# Mutations in a nanobody designed against a DUF4258 domain-containing protein

The target is a DUF4258 domain-containing protein from Bacillota.

Target sequence: MLFDIDDIRRALQEDNIQWSGHVLTRMQQREIKVKDVIKCVLSGEIIEYYSSDYPFPSCLIAGRCDNDKVLHVVCSLGEGNVWMITAYYPNTNEWLEDFKTRRR

Starting nanobody, numbered sequentially: QVQLVESGGGSVQAGGSLRLSCAASGSISSLKSMGWFRQAPGKEREGVAALVTGGGKTYYANSVKGRFTVSLDNAKNTVYLQMNSLKPEDTALYYCAASDWDIIFYLTKHAYDYWGQGTQVTVSA

The two are predicted to dock like this:
Amino acid sequence: MLFDIDDIRRALQEDNIQWSGHVLTRMQQREIKVKDVIKCVLSGEIIEYYSSDYPFPSCLIAGRCDNDKVLHVVCSLGEGNVWMITAYYPNTNEWLEDFKTRRR
Amino acid sequence: QVQLVESGGGSVQAGGSLRLSCAASGSISSLKSMGWFRQAPGKEREGVAALVTGGGKTYYANSVKGRFTVSLDNAKNTVYLQMNSLKPEDTALYYCAASDWDIIFYLTKHAYDYWGQGTQVTVSA
Repeated sequence: MLFDIDDIRRALQEDNIQWSGHVLTRMQQREIKVKDVIKCVLSGEIIEYYSSDYPFPSCLIAGRCDNDKVLHVVCSLGEGNVWMITAYYPNTNEWLEDFKTRRR
Repeated sequence: QVQLVESGGGSVQAGGSLRLSCAASGSISSLKSMGWFRQAPGKEREGVAALVTGGGKTYYANSVKGRFTVSLDNAKNTVYLQMNSLKPEDTALYYCAASDWDIIFYLTKHAYDYWGQGTQVTVSA
């Protein structure tokens, strides 16, 4: 059974969020702040699911951050926590201009 | 920078075996996690098998558990995927992946930094 965005937001509101060292390093390299990731999750929508991911299924969320840019956040939900896997600004090489639809 | 080169793909009848190799070169002393992913036409790239380079644990997708074995030869900086009892649904382009981190999401493509170009495996009925 897959989760929805409200399940993720509930975990965030309960402060059950896990950050790995490598996701924080990637965010620093990409000039993405924690507040941007949180804003993306709170305002965005799940645009893809990765049900075969291990140890827990994960998803891709598209949402806006402070500078009005669309951010992509990949996270997983398991054991009562949301686990941040990666975050990046999508590009039009792989995504249509809505940043929610993959180019063919 | 790390380069990964897969080899060992090919065509085989169902029930057969293949062994894939992934040779790593470059700044490889920092690699902590390595794994295999596959992508069939029209499908998302999915995790197959992974290991922790420090003699650690191995992880397998349920669809390949008991049939595939991932292993590492530290002397050759090469990760292997032994694929036995192959089925037509195993047909895919197989990718090697690696990360500088001991990632907890071993079969999650977005956790990996370095990728090979892939090697084709085709299993005929």

All structures and binding outcomes described here come from computation, not from measurement.

Variant 1. With the starting design as the running best, D100→P in CDR3 keeps predicted affinity at baseline. Neither aspartate nor proline holds a steady contact with the target, which may explain the indifference. The neighbouring binder residue W101 merely trades target G21 for T25. The mutation is not kept.

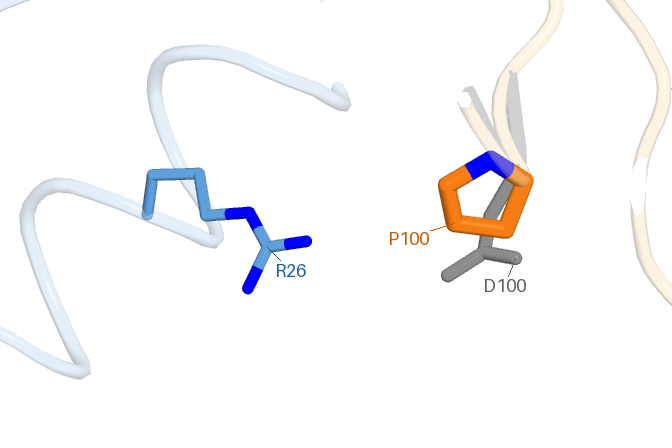
D100→P near target R26, with the old side chain gray, the new one orange and target residues blue. These views use one predicted model apiece and draw its polar contacts as dashes; the discussion ignores those that don't recur across predictions.

Variant 2. If W101→Y were made in CDR3, binding would probably be about the same. Tyrosine lies against target G21 and H22 as tryptophan does, and adds packing and a hydrogen bond with T25. Losses elsewhere may offset this: binder Y59 leaves target Y54, and binder T108 loses its hydrogen bond to target D53. Tryptophan stays.

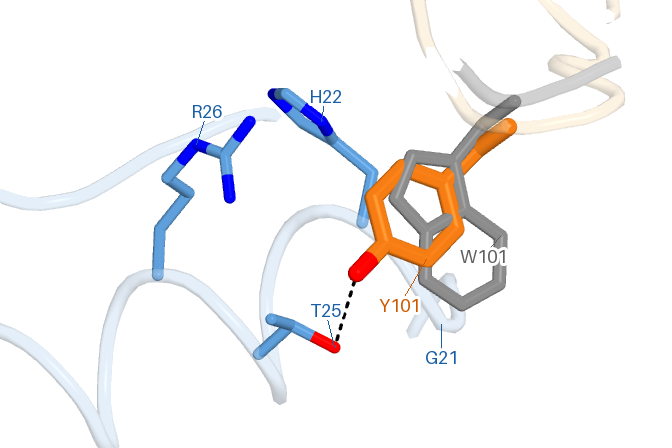
W101→Y with target G21, H22, T25 and R26.

Variant 3. The predicted effect of Y106→P in CDR3 is strongly positive. Tyrosine only grazes target Y54, whereas proline packs against it. Proline rings stack well on aromatic side chains, and the restricted backbone may also steady the loop. Binder W101 gains contact with target T25 and the backbone of binder Y112 hydrogen-bonds to target R26, although T108 loses its hydrogen bond to target D53. This variant becomes the running best.

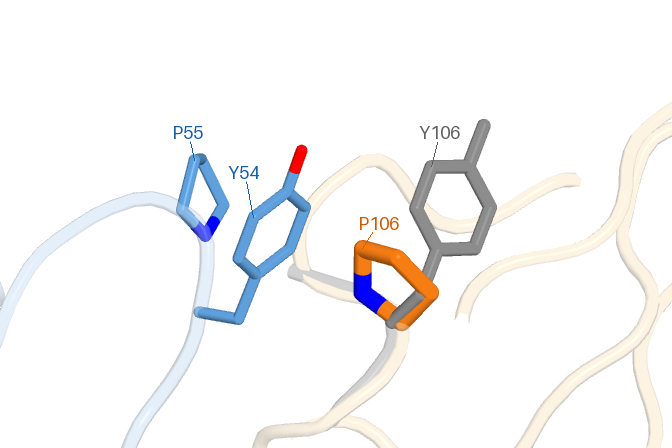
Y106→P with target Y54 and P55.

Variant 4. Against the new running best, S99→Q in CDR3 leaves predicted affinity essentially unchanged. Serine brushes target H22, and glutamine finds no lasting partner. Binder L107 gains a backbone hydrogen bond with target Y54, but the backbones of binder H110 and Y112 lose theirs to target R26, and T108 leaves target I85. The mutation is dropped.

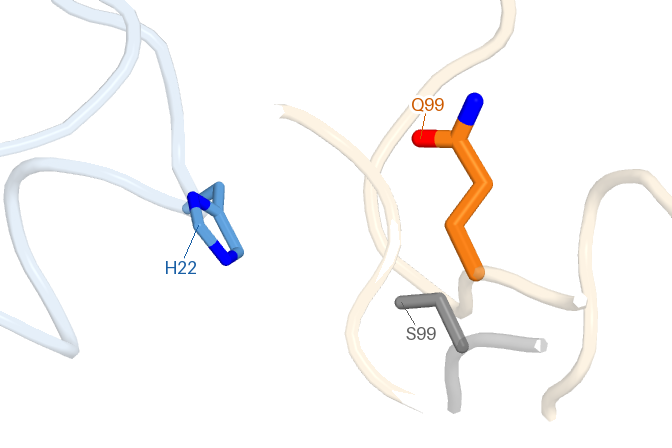
S99→Q with target H22.

Variant 5. If L107→D were made in CDR3, binding would probably be severely compromised. Leucine packs against target Y54, and with aspartate the complex cannot be modelled reliably. A short, charged side chain is presumably a poor partner for the aromatic ring, particularly with the acidic target D53 next door. Leucine is retained.

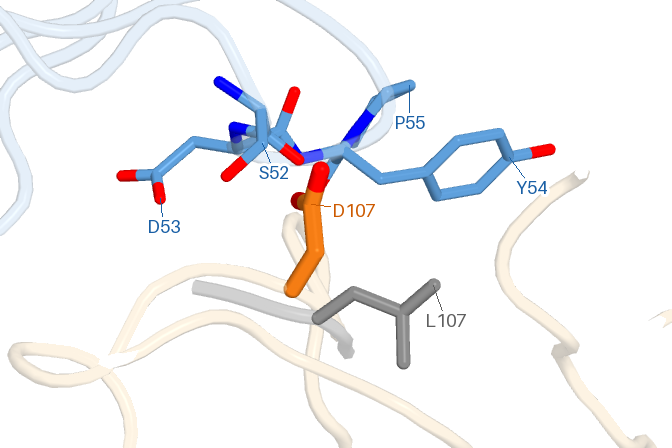
L107→D, laid onto the earlier design's pose, with target S52, D53, Y54 and P55.

Variant 6. The modelled effect of I104→M in CDR3 is negative. Both side chains rest on W83, in a strand of the target, so the contacts do not explain the decline. The running best is unchanged.

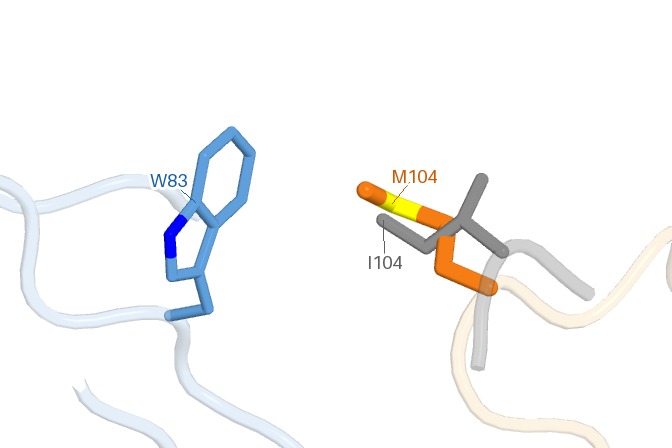
I104→M with target W83.

Variant 7. Relative to the running best, S99→V + I104→G raises predicted affinity. Valine packs against target H22, which serine only brushes, while glycine gives up target W83 and just reaches P55. Binder D100 now forms a salt bridge with target R26, and binder I103 settles against target S20 and H22. Contacts with target T25 and I85 loosen, and one backbone hydrogen bond to R26 is lost. The loop may sit better against the helix bearing H22 and R26, but neither mutation can be credited alone. Both are carried forward.

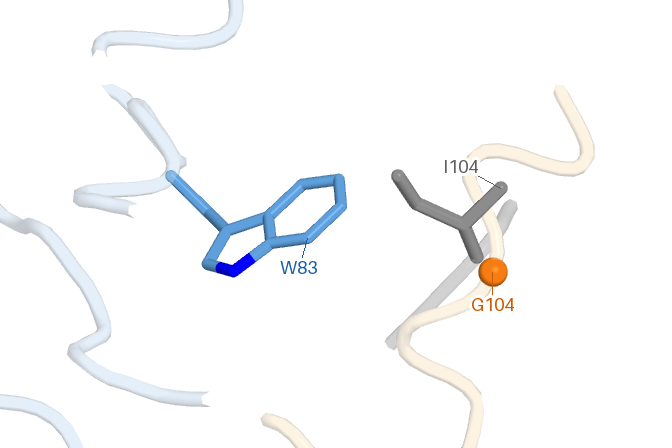
I104→G with target W83.

Variant 8. If Y59→R + T108→M were made, in CDR2 and CDR3 respectively, binding would probably be much weaker. In the running best, Y59 lies against target Y54, while T108 packs on target D53 and hydrogen-bonds to the Y54 backbone. The variant yields no dependable binding arrangement. Methionine cannot replace the threonine hydroxyl and arginine removes an aromatic partner, so either could be responsible. Neither is kept.

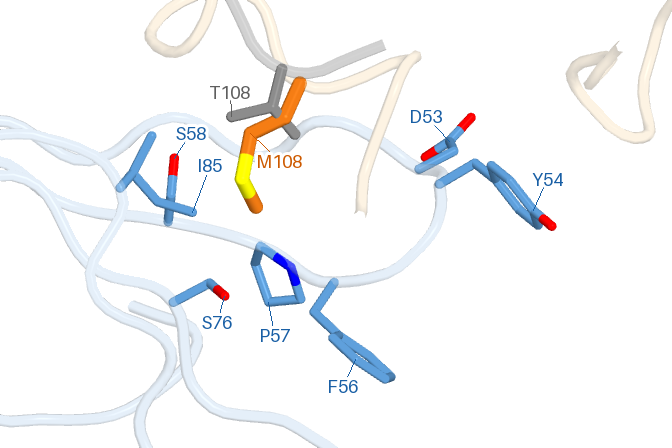
T108→M with target D53, Y54, F56, P57, S58, S76 and I85.

Variant 9. The predicted effect of W101→Y on the current running best is strongly negative. Tyrosine keeps target H22 but loses G21, and binder I103 comes away from target S20 and H22. The same mutation is neutral in variant 2, where it also reaches target T25. The loop carrying P106, V99 and G104 appears to depend more on the larger indole ring, and W101 is retained.

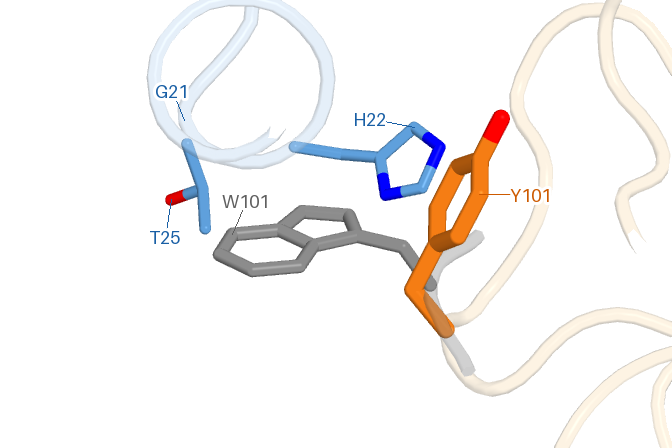
W101→Y with target G21, H22 and T25.

Variant 10. With the same baseline, W101→D sharply lowers predicted affinity. Aspartate still touches target H22, but the contact with G21 disappears, as does that between binder I103 and target S20. A small carboxylate probably cannot cover the surface that tryptophan does. The mutation is discarded.

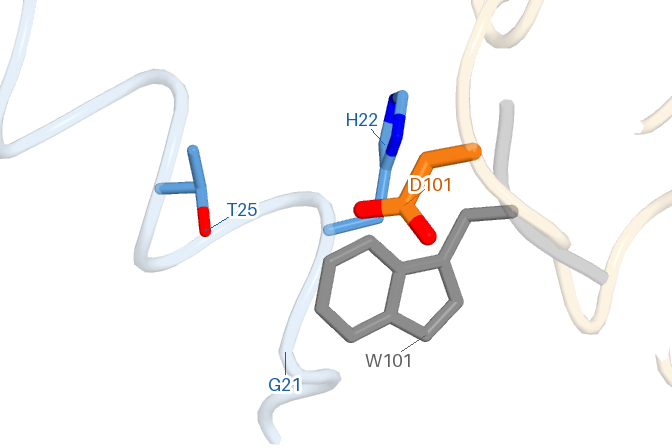
W101→D with target G21, H22 and T25.

Variant 11. If A111→P were made in CDR3, binding would probably suffer greatly. Alanine makes only glancing contact with target H22 and I85. Proline packs against I85, but the whole nanobody shifts: W101 moves from target G21 toward V23 and R26, framework E44 meets target S52, and Y59 and V99 lose target Y54 and H22, respectively. Proline's bulk or backbone constraint may force this displacement. Alanine stays.

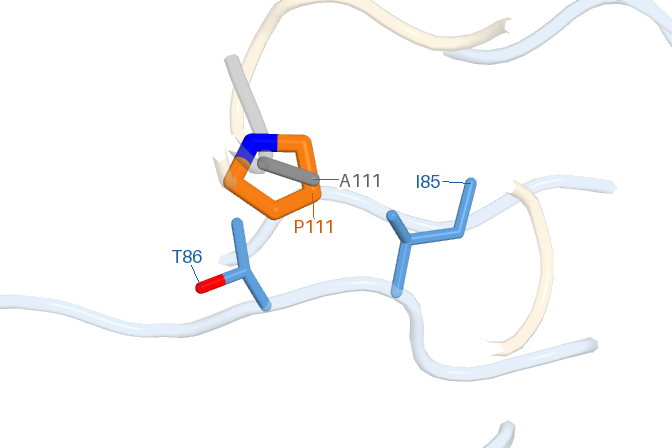
A111→P, with the old binder laid onto the new pose, beside target I85 and T86.

Variant 12. The computed effect of A111→L is strongly negative. Leucine might seem a natural partner for target I85, yet no credible complex emerges. Together with variant 11, this suggests that alanine's light contact reflects a tight space with little room to fill. The running best stands.

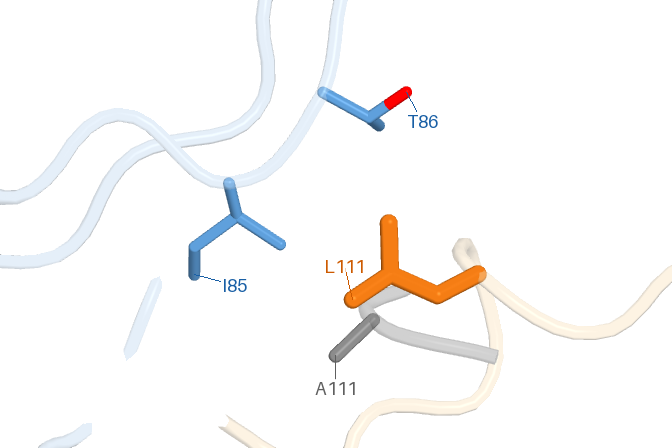
A111→L with target I85 and T86.

Variant 13. Compared with the running best, Y59→V + D100→Y greatly lowers predicted affinity, and the nanobody's placement becomes uncertain. Valine shortens a side chain that packs against target Y54, and tyrosine removes the charge that pairs with target R26. Position 100 tolerates proline in variant 1, but that design lacks the salt bridge. The two effects cannot be separated, and both mutations are dropped.

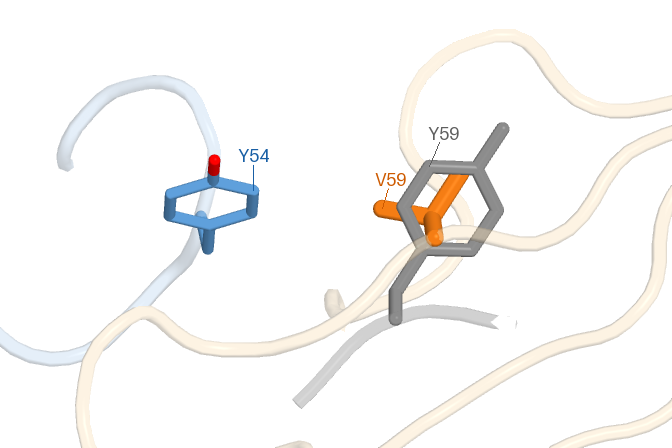
Y59→V with target Y54.

Variant 14. If P106→M + A111→S were made, binding would probably be substantially compromised. Methionine loses proline's packing against target Y54, whereas serine skims target H22 and I85 much as alanine does. Binder I103 also leaves target S20, and binder D113 loses a hydrogen bond to target H22. Losing proline is a plausible cause given variant 3, though serine may contribute. Neither mutation is kept.

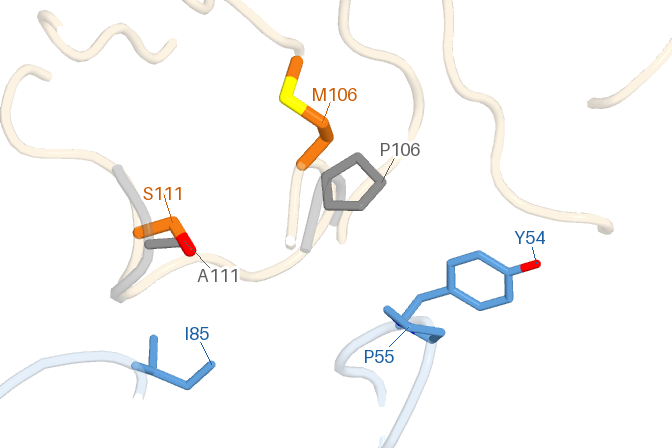
P106→M + A111→S with target Y54, P55 and I85.

Variant 15. The expected effect of L107→N + K109→R, both in CDR3, is strongly negative. In the running best, L107 packs against target Y54 and shares a backbone hydrogen bond with it, and K109 lies against target Y50. The variant cannot be placed with confidence. A polar residue at 107 may again suit the ring poorly, as in variant 5, but arginine's role is unresolved. Both are set aside.

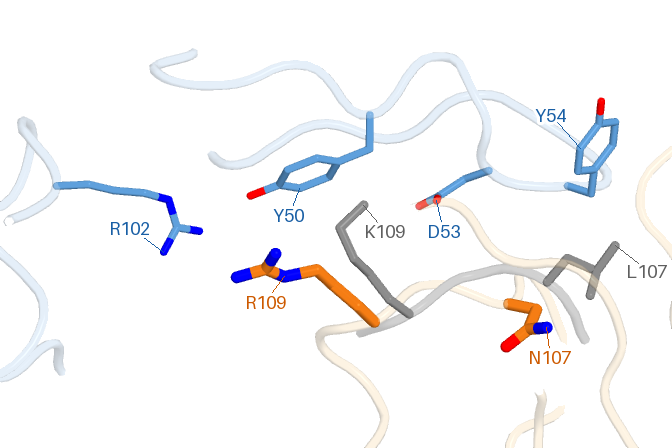
L107→N + K109→R with target Y50, D53, Y54 and R102.

Variant 16. Against the running best, T108→S markedly lowers predicted affinity. Serine hydrogen-bonds to target D53 but loses threonine's packing on that residue and its hydrogen bond to the Y54 backbone. Binder L107 and D113 lose their hydrogen bonds to target Y54 and H22, respectively, and K109 leaves target Y50. Threonine's methyl group probably helps orient the hydroxyl and the surrounding loop. T108 is retained.

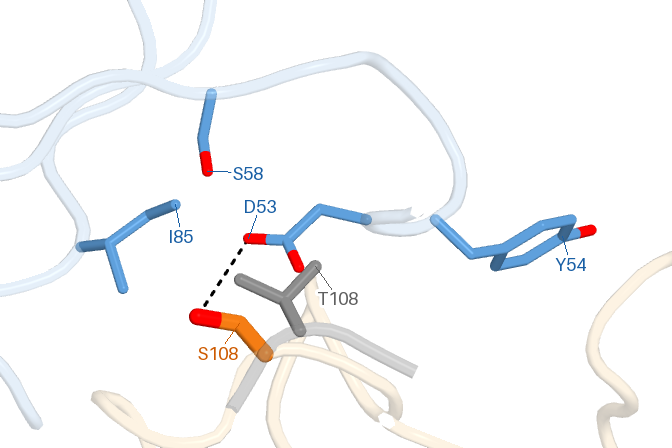
T108→S with target D53, Y54, S58 and I85.

Variant 17. If P106→G + T108→D were made, binding would probably be badly impaired. No reliable complex is modelled. Glycine removes the ring that rests on target Y54 and frees the backbone, while aspartate brings a negative charge close to target D53. Either change could be costly, and neither is carried forward.

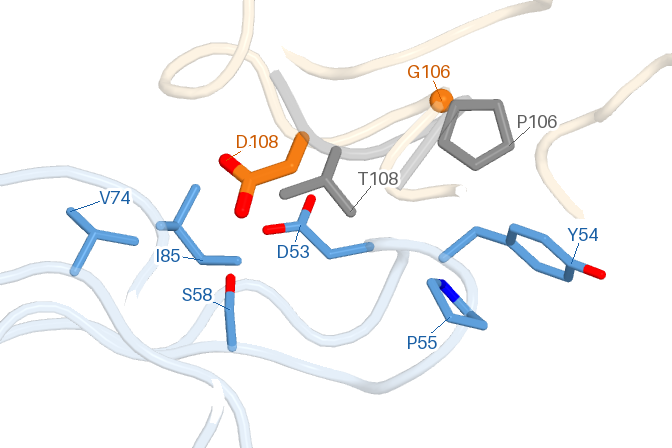
P106→G + T108→D with target D53, Y54, P55, S58, V74 and I85.

Variant 18. The predicted effect of I103→S in CDR3 is positive. Isoleucine packs against target S20 and H22, whereas serine makes no persistent contact. Binder V99 also loses target H22, and W101 loses target G21. These losses do not explain the gain, though a small polar residue may relieve crowding beside the helix. This variant becomes the running best.

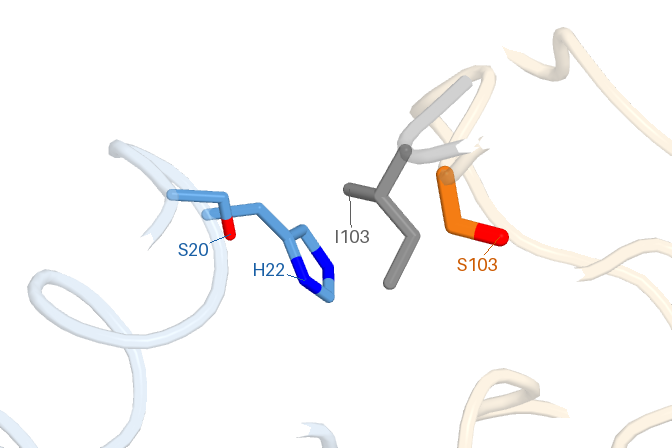
I103→S with target S20 and H22.

The best design overall carries S99→V + I103→S + I104→G + Y106→P. It is predicted to bind far better than the starting nanobody, and its interface is modelled with confidence.

Final sequence: QVQLVESGGGSVQAGGSLRLSCAASGSISSLKSMGWFRQAPGKEREGVAALVTGGGKTYYANSVKGRFTVSLDNAKNTVYLQMNSLKPEDTALYYCAAVDWDSGFPLTKHAYDYWGQGTQVTVSA

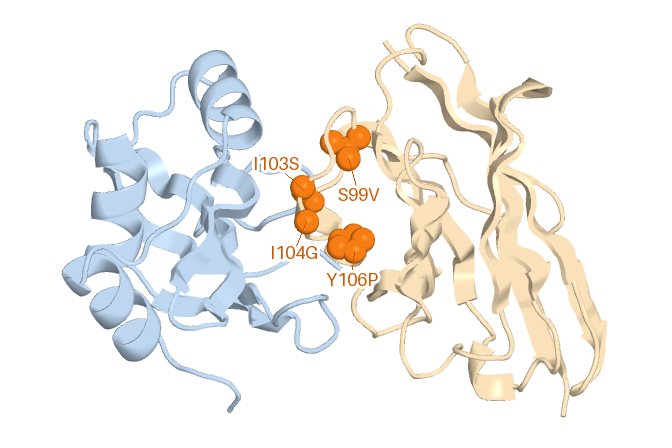
The final complex, with the target pale blue, the binder pale orange and side chains that differ from the start as orange spheres.

The predictions favor a binder that surrounds target Y54 with aromatic and nonpolar side chains, here Y59, P106 and L107, while threonine at 108 packs against target D53 and hydrogen-bonds to the Y54 backbone. Binder F105 covers target P55, F56, S76, W83 and I85, and binder H110 covers target Y50, V74 and T86, although neither is tested by mutation. On the helical side, the preferred design sets a large aromatic, W101, against target S20 and H22, and two acids, D100 and D113, each hydrogen-bond to H22 and pair with R26.

Small residues are favored at binder positions 103, 104 and 111, the glycine at 104 being tested only alongside V99. The changes that the predictions argue against are a polar or acidic residue at 107, added bulk at 111, replacement of P106 or T108 and, in the improved loop, a smaller side chain at 101.